Target, a MliC family protein from Terasakiella sp.: MFKLHKHLFIVSLTLLSGACAMAQSNLTSYKCDDLAEISVQWQDDKALLQVGKTQKISLVHVRAASGARYANNQHEIWEHHGELRWTDKNGTVHLCKPTLP

Starting antibody Fv, heavy chain (HC) then light chain (LC): VH: EVQLQQSGAELVRPGASVKLSCTASGFPFKFEFVHWVKQRPEQGLEWIGRIYPKHGLKRYAPKFQDKATITADTSSNTAYLQLSSLTSEDTAVYYCTREDDDTDDPLSYWGQGTTLTVSS VL: DIQMTQTTSSLSASLGDRVTISCRASQDIFKELNWYQQKPDGTVKLLIYYTSKLYSGVPSRFSGSGSGTDYSLTISNLEQEDIATYFCQQEYSPLLTFGGGTKVEIK

This is the structural model for those sequences.
């Protein structure tokens, strides 16, 4: 998972600024390193993950020292500085970058 | 200070079930992942799974999906590991451990371990 | 599953020796590798995280290095209290996996 050290100047303000810049958008689309296409609909205490055109998967907010981390029993996403790490139900890690809507 | 206090040693028969406990203090148990790790005699460490107590979210290593059930009780700050259909392969020391809240992910706080012996 | 391999299961060294323990991952883990020490009484402690970061309170004689699939832990000046088994562990995947361990003994 993305590891961030509090001493490396990864400022919570930078994270908040990124979240604030996207406050009017509740949907982000991503393309992953395996060419998978996913989208995330962001809410305060949950996120809705969609893989391709499949049914949305509900994830709940969990604690992280940095970034935004959401999980359920099968999936985990961890967003940091606009990039997303998605771990699927099989334990495969996908490194994903945002695309324009 | 962070402490993880585990229940005492268990001696059980094959085919039975057992429930091991891990009581936390010194951190906000509800909001921290607690992990379970198995170590068979003279063998390495195997990750069993984890729980996020606030939501009861759990994830297991594939090997333990049908063997282990992890639960948590936020009112007593206690995580549990239940093992079913016990065999001699389940004879091991079981550790509970918590992620470090400063750096995410590294398992920086460990309980003392609980010895489980499965013997006829 | 990301498999972690420590090919040396046991080694013997003298007090004061420089000891190096190797660990290999089955795929790139992007330096998300930790080292743990298990004392003979069973006590487990974190030593190194993110390949080379020294955890609070860990003596400076411990160091870590590596990238990609190949990682190592070094004890620059072996002391009696360093008799233990050392485990690597990846956290790139939330399905955590450990190496098989390397037991360090005094000659």
């Amino acid at each position: 998972m993305f590891k961030l050290h509090k001493h490396l100047f990864i400022v919570s303000l930078t994270l908040l600024s990124g979240a604030c810049a996207m406050a009017q958008s509740n949907l982000t689309s991503y393309k992953c390193d395996d060419l998978a296409e996913i989208s995330v609909q962001w809410q305060d205490d949950k996120a809705l993950l969609q893989v391709g055109k499949t049914q949305k998967i509900s994830l709940v907010h969990v604690r992280a020292a940095s970034g935004a981390r959401y999980a359920n029993n099968q999936h985990e996403i961890w967003e940091h500085h606009g990039e997303l790490r998605w771990t699927d139900k099989n334990g495969t890690v996908h490194l994903c970058k945002p695309t324009l809507p | 200070e962070v402490q993880l206090q585990q229940s005492g040693a268990e001696l059980v028969r094959p085919g039975a079930s057992v429930k091991l406990s891990c009581t936390a203090s010194g951190f906000p148990f509800k909001f921290e992942f607690v992990h379970w790790v198995k170590q068979r005699p003279e063998q390495g460490l195997e990750w069993i799974g984890r729980i996020y107590p606030k939501h009861g979210l759990k994830r297991y290593a594939p090997k333990f999906q049908d063997k282990a059930t992890i639960t948590a009780d936020t009112s007593s700050n206690t995580a549990y590991l239940q093992l079913s259909s016990l065999t001699s392969e389940d004879t091991a020391v079981y550790y509970c451990t918590r992620e470090d809240d400063d750096t995410d992910d590294p398992l920086s706080y460990w309980g003392q371990g609980t010895t489980l012996t499965v013997s006829s | 599953d990301i498999q972690m391999t420590q090919t040396t299961s046991s080694l013997s060294a003298s007090l004061g020796d420089r000891v190096t323990i190797s660990c290999r991952a089955s795929q790139d883990i992007f330096k998300e590798l930790n080292w743990y020490q298990q004392k003979p009484d069973g006590t487990v402690k974190l030593l190194i995280y993110y390949t080379s970061k020294l955890y609070s309170g860990v003596p400076s004689r411990f160091s870590g290095s590596g990238s990609g699939t190949d990682y190592s832990l070094t004890i620059s000046n072996l002391e009696q209290e360093d008799i233990a088994t050392y485990f690597c562990q990846q956290e790139y995947s939330p399905l955590l996996t450990f190496g098989g361990g390397t037991k360090v003994e005094i000659k």

Residues were numbered sequentially along each chain. All structures and all changes in binding described here were computed; none was measured.

The modelled site on the target combined strands with the loops between them. It was rich in positive charge, with Arg63, Arg69 and Arg85 all within reach of the antibody. Small or nonpolar residues (Val60, Val62, Ala65, Ala71, Val93, Leu95) lay among them. In the starting model, HC Glu32 paired with Arg63, HC Glu99 and Asp105 with Arg69, and LC Glu32 with Arg85. HC Tyr52 covered Val62 and Arg63, while LC Tyr92 lay against Arg85, Val93 and Leu95.

## HC L57I + HC D102Y + LC E32Q + LC S93I

This variant was predicted to weaken binding greatly, and the parent was kept. In CDR-H2, Ile57 held the contacts of Leu57 with Val60, Ala71 and Asn72. Tyr102 in CDR-H3 stayed marginal near Ala65, and LC Ile93 gained contact with Val93. The clearest loss was in CDR-L1, where Gln32 no longer formed the salt bridge of Glu32 with Arg85 or its contacts with Met1. Loss of negative charge beside an arginine may have contributed, although the four substitutions were not separated.

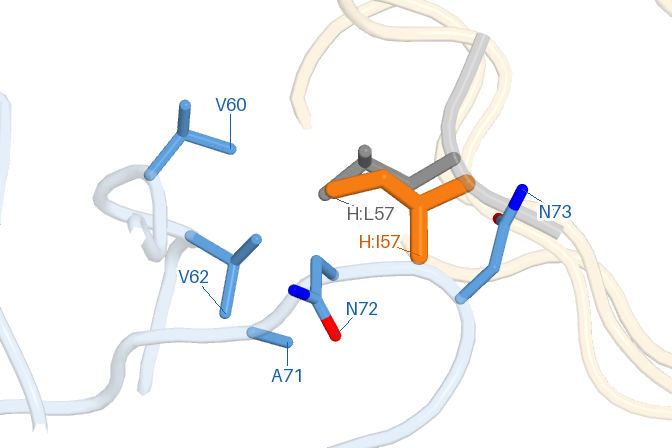
HC L57I, with the old side chain in gray, the new one in orange and target residues including Val60, Ala71 and Asn72 in blue. These views use one predicted model apiece and draw its polar contacts as dashes; some don't hold up in repeat predictions, and the text doesn't count them.

## HC H55Y + LC Y92F

The modelled interface improved, and both substitutions passed into the new parent. Tyr55 in CDR-H2 rested on Val60 as His55 had. In CDR-L3, Phe92 kept the contacts of Tyr92 with Arg85, Val93 and Leu95, as well as its backbone hydrogen bond to Arg85. HC Asp105 lost its salt bridge with Arg69. The listed contacts therefore do not explain the gain, nor do they show which substitution brought it.

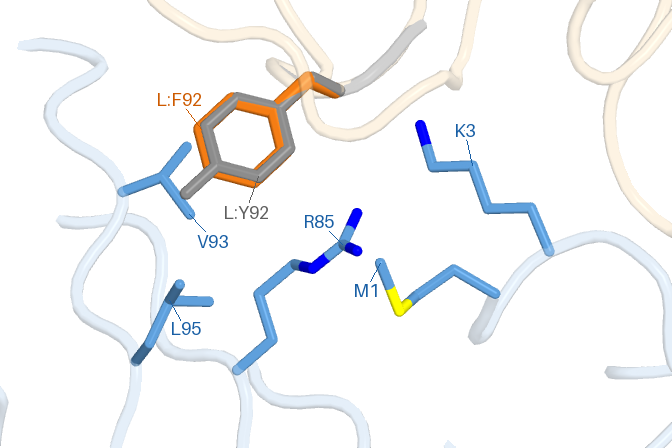
LC Y92F beside target residues Arg85, Val93 and Leu95.

## LC Y50F + LC L95Y

Computed binding went down sharply, so the parent stood. Tyr50 in CDR-L2 had touched Met1 and Leu4; Phe50 made no steady contact. In CDR-L3, Tyr95 still met Gly91, as Leu95 had. HC Arg59 also lost its hydrogen bond to the backbone of Asp88. The larger, more polar Tyr95 may have fitted poorly, but the two substitutions cannot be told apart.

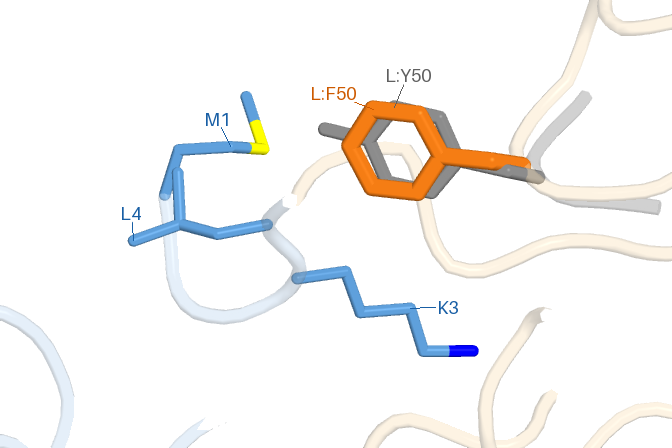
LC Y50F near target residues Met1, Lys3 and Leu4.

## HC G56A + LC F92R

This pair was predicted to weaken binding greatly and was not carried forward. Ala56 in CDR-H2 remained at the margin near Asn73, much like Gly56. LC Arg92 kept contact with Leu95 but lost Val93 and the backbone hydrogen bond to Arg85, and its positive charge now lay close to that same arginine. Repulsion between like charges is a plausible cause.

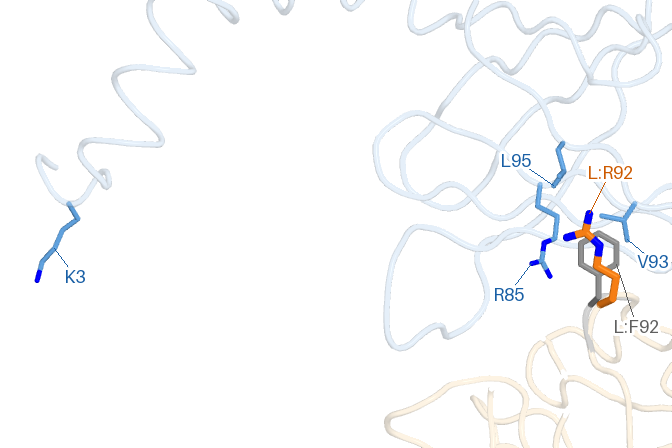
LC F92R with target residues Arg85, Val93 and Leu95.

## HC D101Y

Computed binding was essentially unchanged, and the parent was retained. Asp101, in CDR-H3, had offered a backbone hydrogen bond to Arg63. Tyr101 lost it but lay against Arg63 and Ala64. Elsewhere, HC Glu32 lost its salt bridge with Arg63, and HC Asp104 a hydrogen bond to the backbone of Ser66. The contact made by the larger aromatic side chain may have offset these losses.

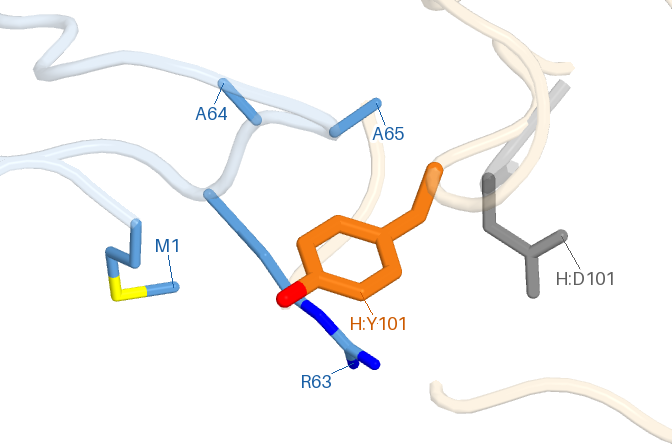
HC D101Y with target residues Arg63, Ala64 and Ala65.

## HC Y52S + HC D104S + LC Y50W + LC E91D

The modelled interface deteriorated severely, leaving the parent in place. Ser52 in CDR-H2 lost every steady contact that Tyr52 had made with Val62 and Arg63. In CDR-H3, Asp104 had paired with Arg63, lain against Ala64, Ala65 and Trp78, and bonded to the backbone of Ala65 and Ser66; Ser104 only grazed Ala65. LC Trp50 lost Met1 and Leu4, and LC Asp91 lost a backbone hydrogen bond to Lys3. Serine's small, uncharged side chain may have replaced too little, though no single substitution can be blamed.

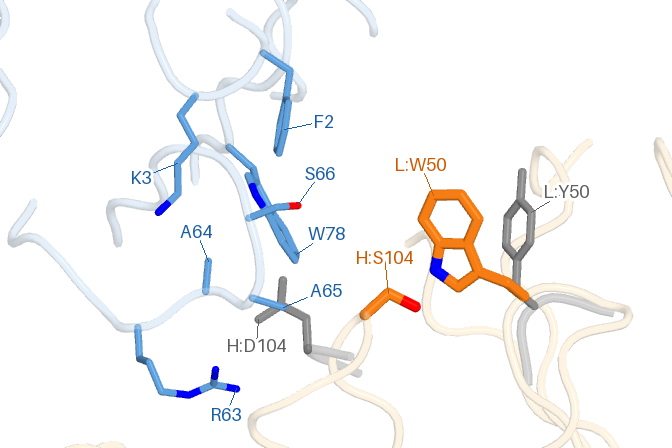
HC D104S and LC Y50W, with target residues including Arg63, Ala65 and Trp78.

## HC R59Q + LC F92E

Binding was predicted to be much weaker, and the parent was unchanged. In the parent, the side chain of Arg59 in CDR-H2 made hydrogen bonds to the backbone of Gln74 and Asp88, while LC Phe92 covered Arg85, Val93 and Leu95. The variant gave no trustworthy model of the complex, so its new contacts cannot be read and the cause remains open.

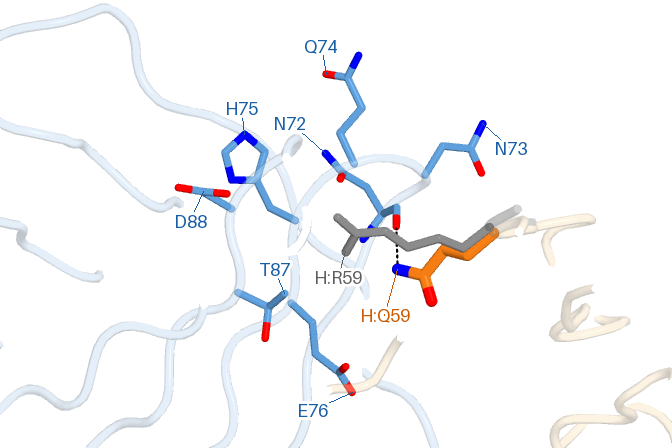
HC R59Q near target residues Gln74, Thr87 and Asp88.

## HC D100N

This substitution left computed binding about level, and it was not adopted. Asp100 in CDR-H3 had only a marginal contact with Arg63, and Asn100 an equally slight one with Ala65. Around it, HC Asp104 lost its contacts with Ala65 and Ser66, whereas HC Asp105 gained a hydrogen bond to the backbone of Ala65. A side chain at the margin probably had little to lose.

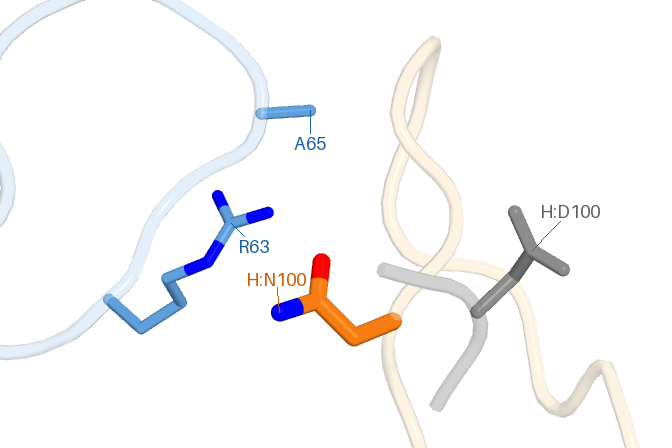
HC D100N with target residues Arg63 and Ala65.

## HC D104E + LC L95F

The modelled interface deteriorated, and the parent remained. The antibody shifted on the target, and Glu104 made no steady contact, whereas Asp104 had engaged Arg63 and the alanines beside it. LC Phe95 kept Gly91 and added Asn90. Glutamate carries the same charge on a longer side chain, so length may have mattered; the shift and the second substitution leave this uncertain.

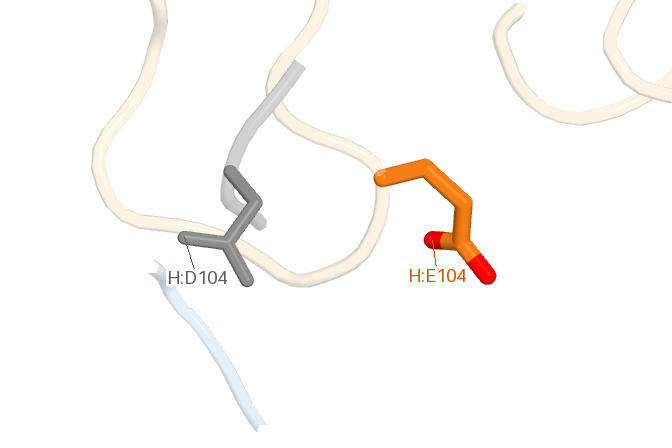
HC D104E, with the old binder laid onto the new pose and no target residue close enough to be drawn.

## HC Y55L + LC E32W

The pair was predicted to weaken binding, and neither substitution was kept. Leu55 still rested on Val60 in place of Tyr55. In CDR-L1, Trp32 gave up the salt bridge of Glu32 with Arg85 and its contact with Lys3. HC Asp104 also lost Ala65, although HC Asp105 regained a salt bridge with Arg69. Replacing an acid with a neutral side chain beside two basic residues may have been costly.

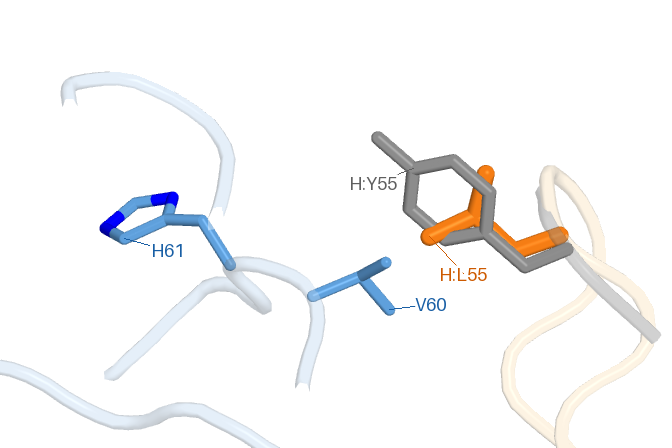
HC Y55L with target residues Val60 and His61.

## HC L57V

Tested alone, this substitution was predicted to strengthen binding, and it entered the new parent. Val57 in CDR-H2 kept the contacts of Leu57 with Ala71 and Asn72 but gave up Val60. Nearby, HC Asp105 took over the hydrogen bond to the backbone of Ala65 from HC Asp104, and LC Pro94 reached Glu76. The smaller side chain may simply have fitted better, but the contacts do not settle the matter.

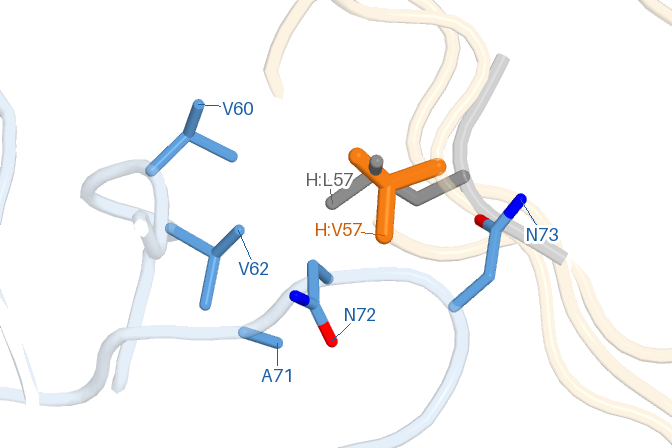
HC L57V with target residues Val60, Ala71 and Asn72.

## HC F29I + HC K58T + HC E99G + HC D100G

Computed binding went up, and all four substitutions were carried into the new parent. Position 29 in CDR-H1 made no steady contact before or after. In CDR-H2, Thr58 kept the backbone hydrogen bond of Lys58 to Asn73. In CDR-H3, Gly99 lost the salt bridge of Glu99 with Arg69, while Gly100 gained a backbone hydrogen bond to Arg63. HC Asp104 again paired with Arg63 and bonded to the backbone of Ala65. These new contacts may have outweighed the lost one, but the share of each substitution is unknown.

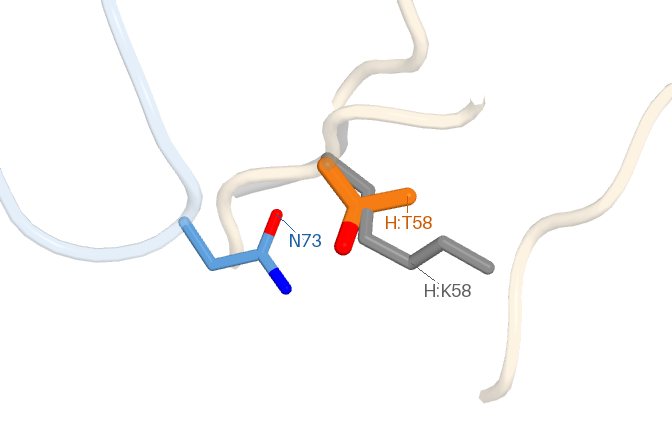
HC K58T beside target residue Asn73.

## HC Y52N

The modelled interface deteriorated with this single substitution, and the parent was kept. Tyr52 had covered both Val62 and Arg63; Asn52 touched only Val62. HC Asp105 and LC Glu32 also lost their salt bridges with Lys3. The smaller side chain, without an aromatic ring, probably covered too little of the surface.

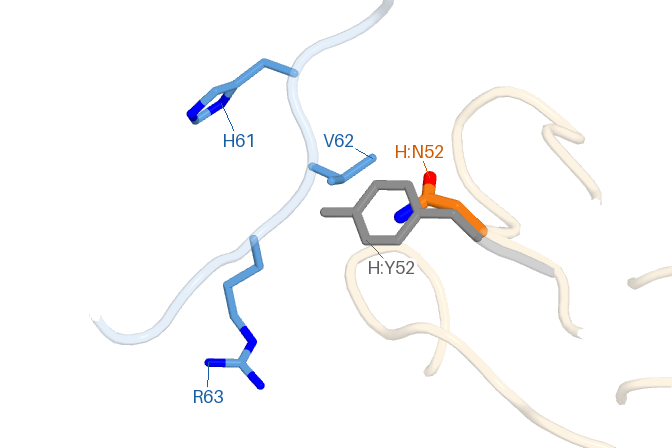
HC Y52N with target residues His61, Val62 and Arg63.

## HC F31W + HC V57S + HC T103W + LC S93L

Binding was predicted to weaken greatly, and the parent stayed as it was. Of the four original residues, only Val57 had a firm contact, with Asn72. Phe31, Thr103 and LC Ser93 sat at the margins, near Arg63, Ala65, and Gly91 with Val93. No reliable model of the variant emerged, so the contacts cannot say which substitution did the harm.

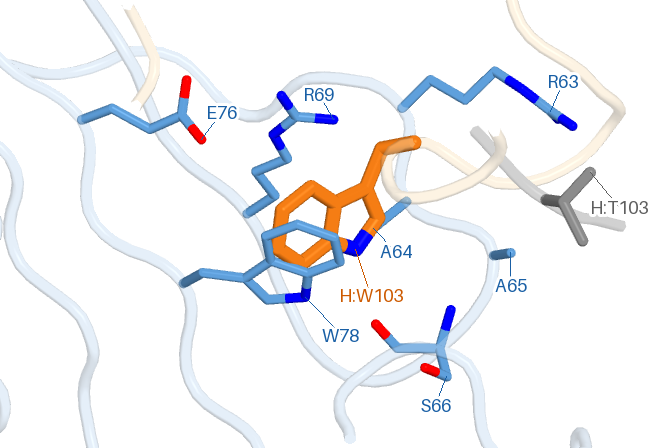
HC T103W, laid onto the earlier design's pose, with target residues including Arg63, Ala65 and Trp78.

## HC Y52E + LC L95P

Computed binding fell heavily, and the parent was retained. Glu52 kept Val62 but lost Arg63, and no salt bridge with that arginine appeared despite the opposite charge. LC Pro95 lost the contact of Leu95 with Gly91. The salt bridges of HC Asp105 and LC Glu32 with Lys3 disappeared as well. At position 52, charge apparently did not make up for the lost aromatic surface, though LC L95P may share the blame.

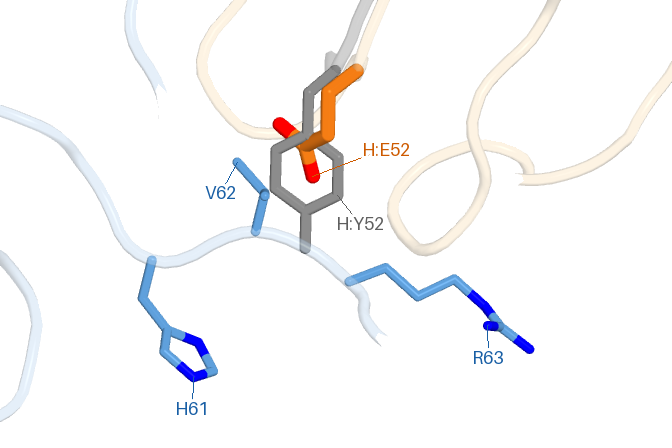
HC Y52E with target residues His61, Val62 and Arg63.

## HC D102M + HC D104Y

The prediction was about even with the parent, which was kept. Met102 remained marginal near Ala65. Tyr104 also only brushed Ala65, losing the salt bridge of Asp104 with Arg63. HC Asp105 moved its pairing to Arg63, giving up Lys3 and Arg69. This replacement salt bridge may have limited the damage.

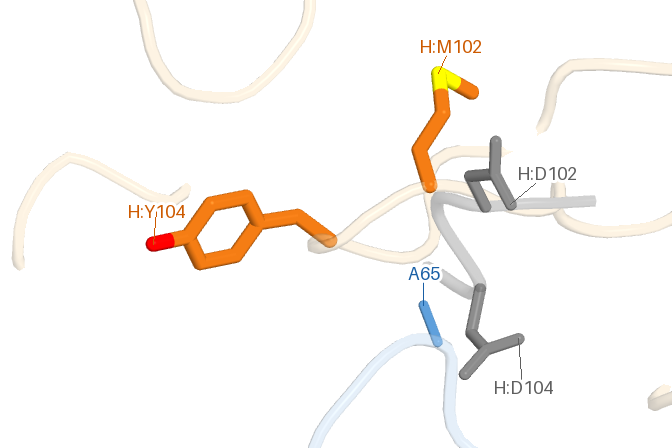
HC D104Y and HC D102M near target residue Ala65, with the old binder laid onto the new pose.

## HC Y55K + HC D101W + HC D104K + LC S93T

This variant was predicted to weaken binding, and the parent was not replaced. Lys55 kept Val60 and gained a salt bridge with Asp45. Trp101 lay against Arg63 but lost the backbone hydrogen bond of Asp101, while LC Thr93 stayed marginal. Lys104 lost the contacts of Asp104 with Arg63, Ala64 and Ala65 and came close to Arg85. A positive charge there was probably unfavorable, though the substitutions were not isolated.

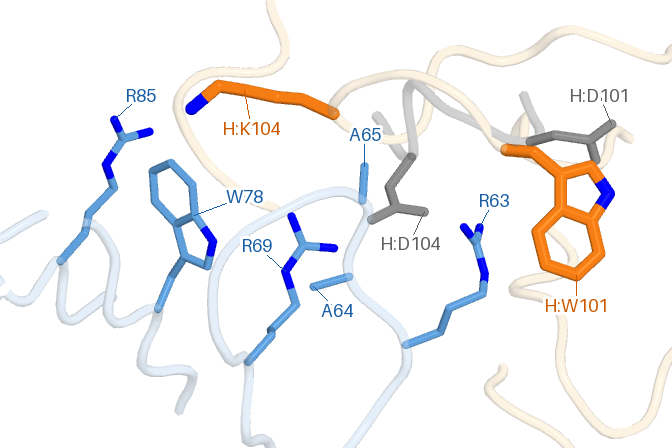
HC D104K and HC D101W, with target residues including Arg63, Ala65 and Arg85.

## The final design

The best design overall was the parent established by HC F29I + HC K58T + HC E99G + HC D100G, which also carried HC H55Y, HC L57V and LC Y92F. It was predicted to bind far more strongly than the starting antibody.

Final design, HC then LC: VH: EVQLQQSGAELVRPGASVKLSCTASGFPIKFEFVHWVKQRPEQGLEWIGRIYPKYGVTRYAPKFQDKATITADTSSNTAYLQLSSLTSEDTAVYYCTRGGDDTDDPLSYWGQGTTLTVSS VL: DIQMTQTTSSLSASLGDRVTISCRASQDIFKELNWYQQKPDGTVKLLIYYTSKLYSGVPSRFSGSGSGTDYSLTISNLEQEDIATYFCQQEFSPLLTFGGGTKVEIK

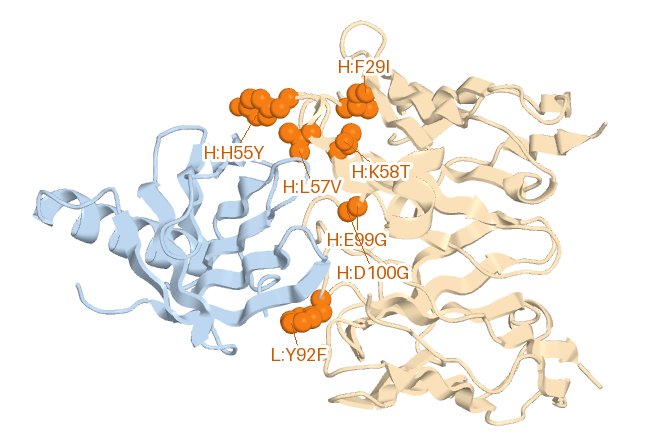
The whole final complex, with the target in pale blue, the binder in pale orange and the side chains that differ from the start as orange spheres.

## What this target wants from a binder

The predictions favored acidic side chains facing the target's basic residues. HC Glu32 and Asp104 served Arg63, HC Asp105 served Lys3 and Arg69, and LC Glu32 served Lys3 and Arg85. Neutral replacements at LC 32 appeared only in weakened combinations. HC 104 was less strict: Ser, Glu and Lys accompanied losses, but Tyr accompanied an even result. Nor was every acid needed, since HC Glu99 was lost within an improved combination.

Aromatic side chains were favored at HC 52, over Val62 and Arg63, and at LC 92, over Arg85, Val93 and Leu95. The evidence is firmest at HC 52, where Asn did harm alone. At HC 55, Tyr over Val60 arrived with a gain, while Leu and Lys came in weaker combinations. HC 57 favored compact Val over Leu, a result seen in isolation.

HC Arg59, LC Tyr50 and LC Leu95 are best kept, though their replacements were tried only in combinations. HC 100 and 101 appeared tolerant. The main things to avoid are added positive charge near Arg85 and the loss of aromatic surface at HC 52.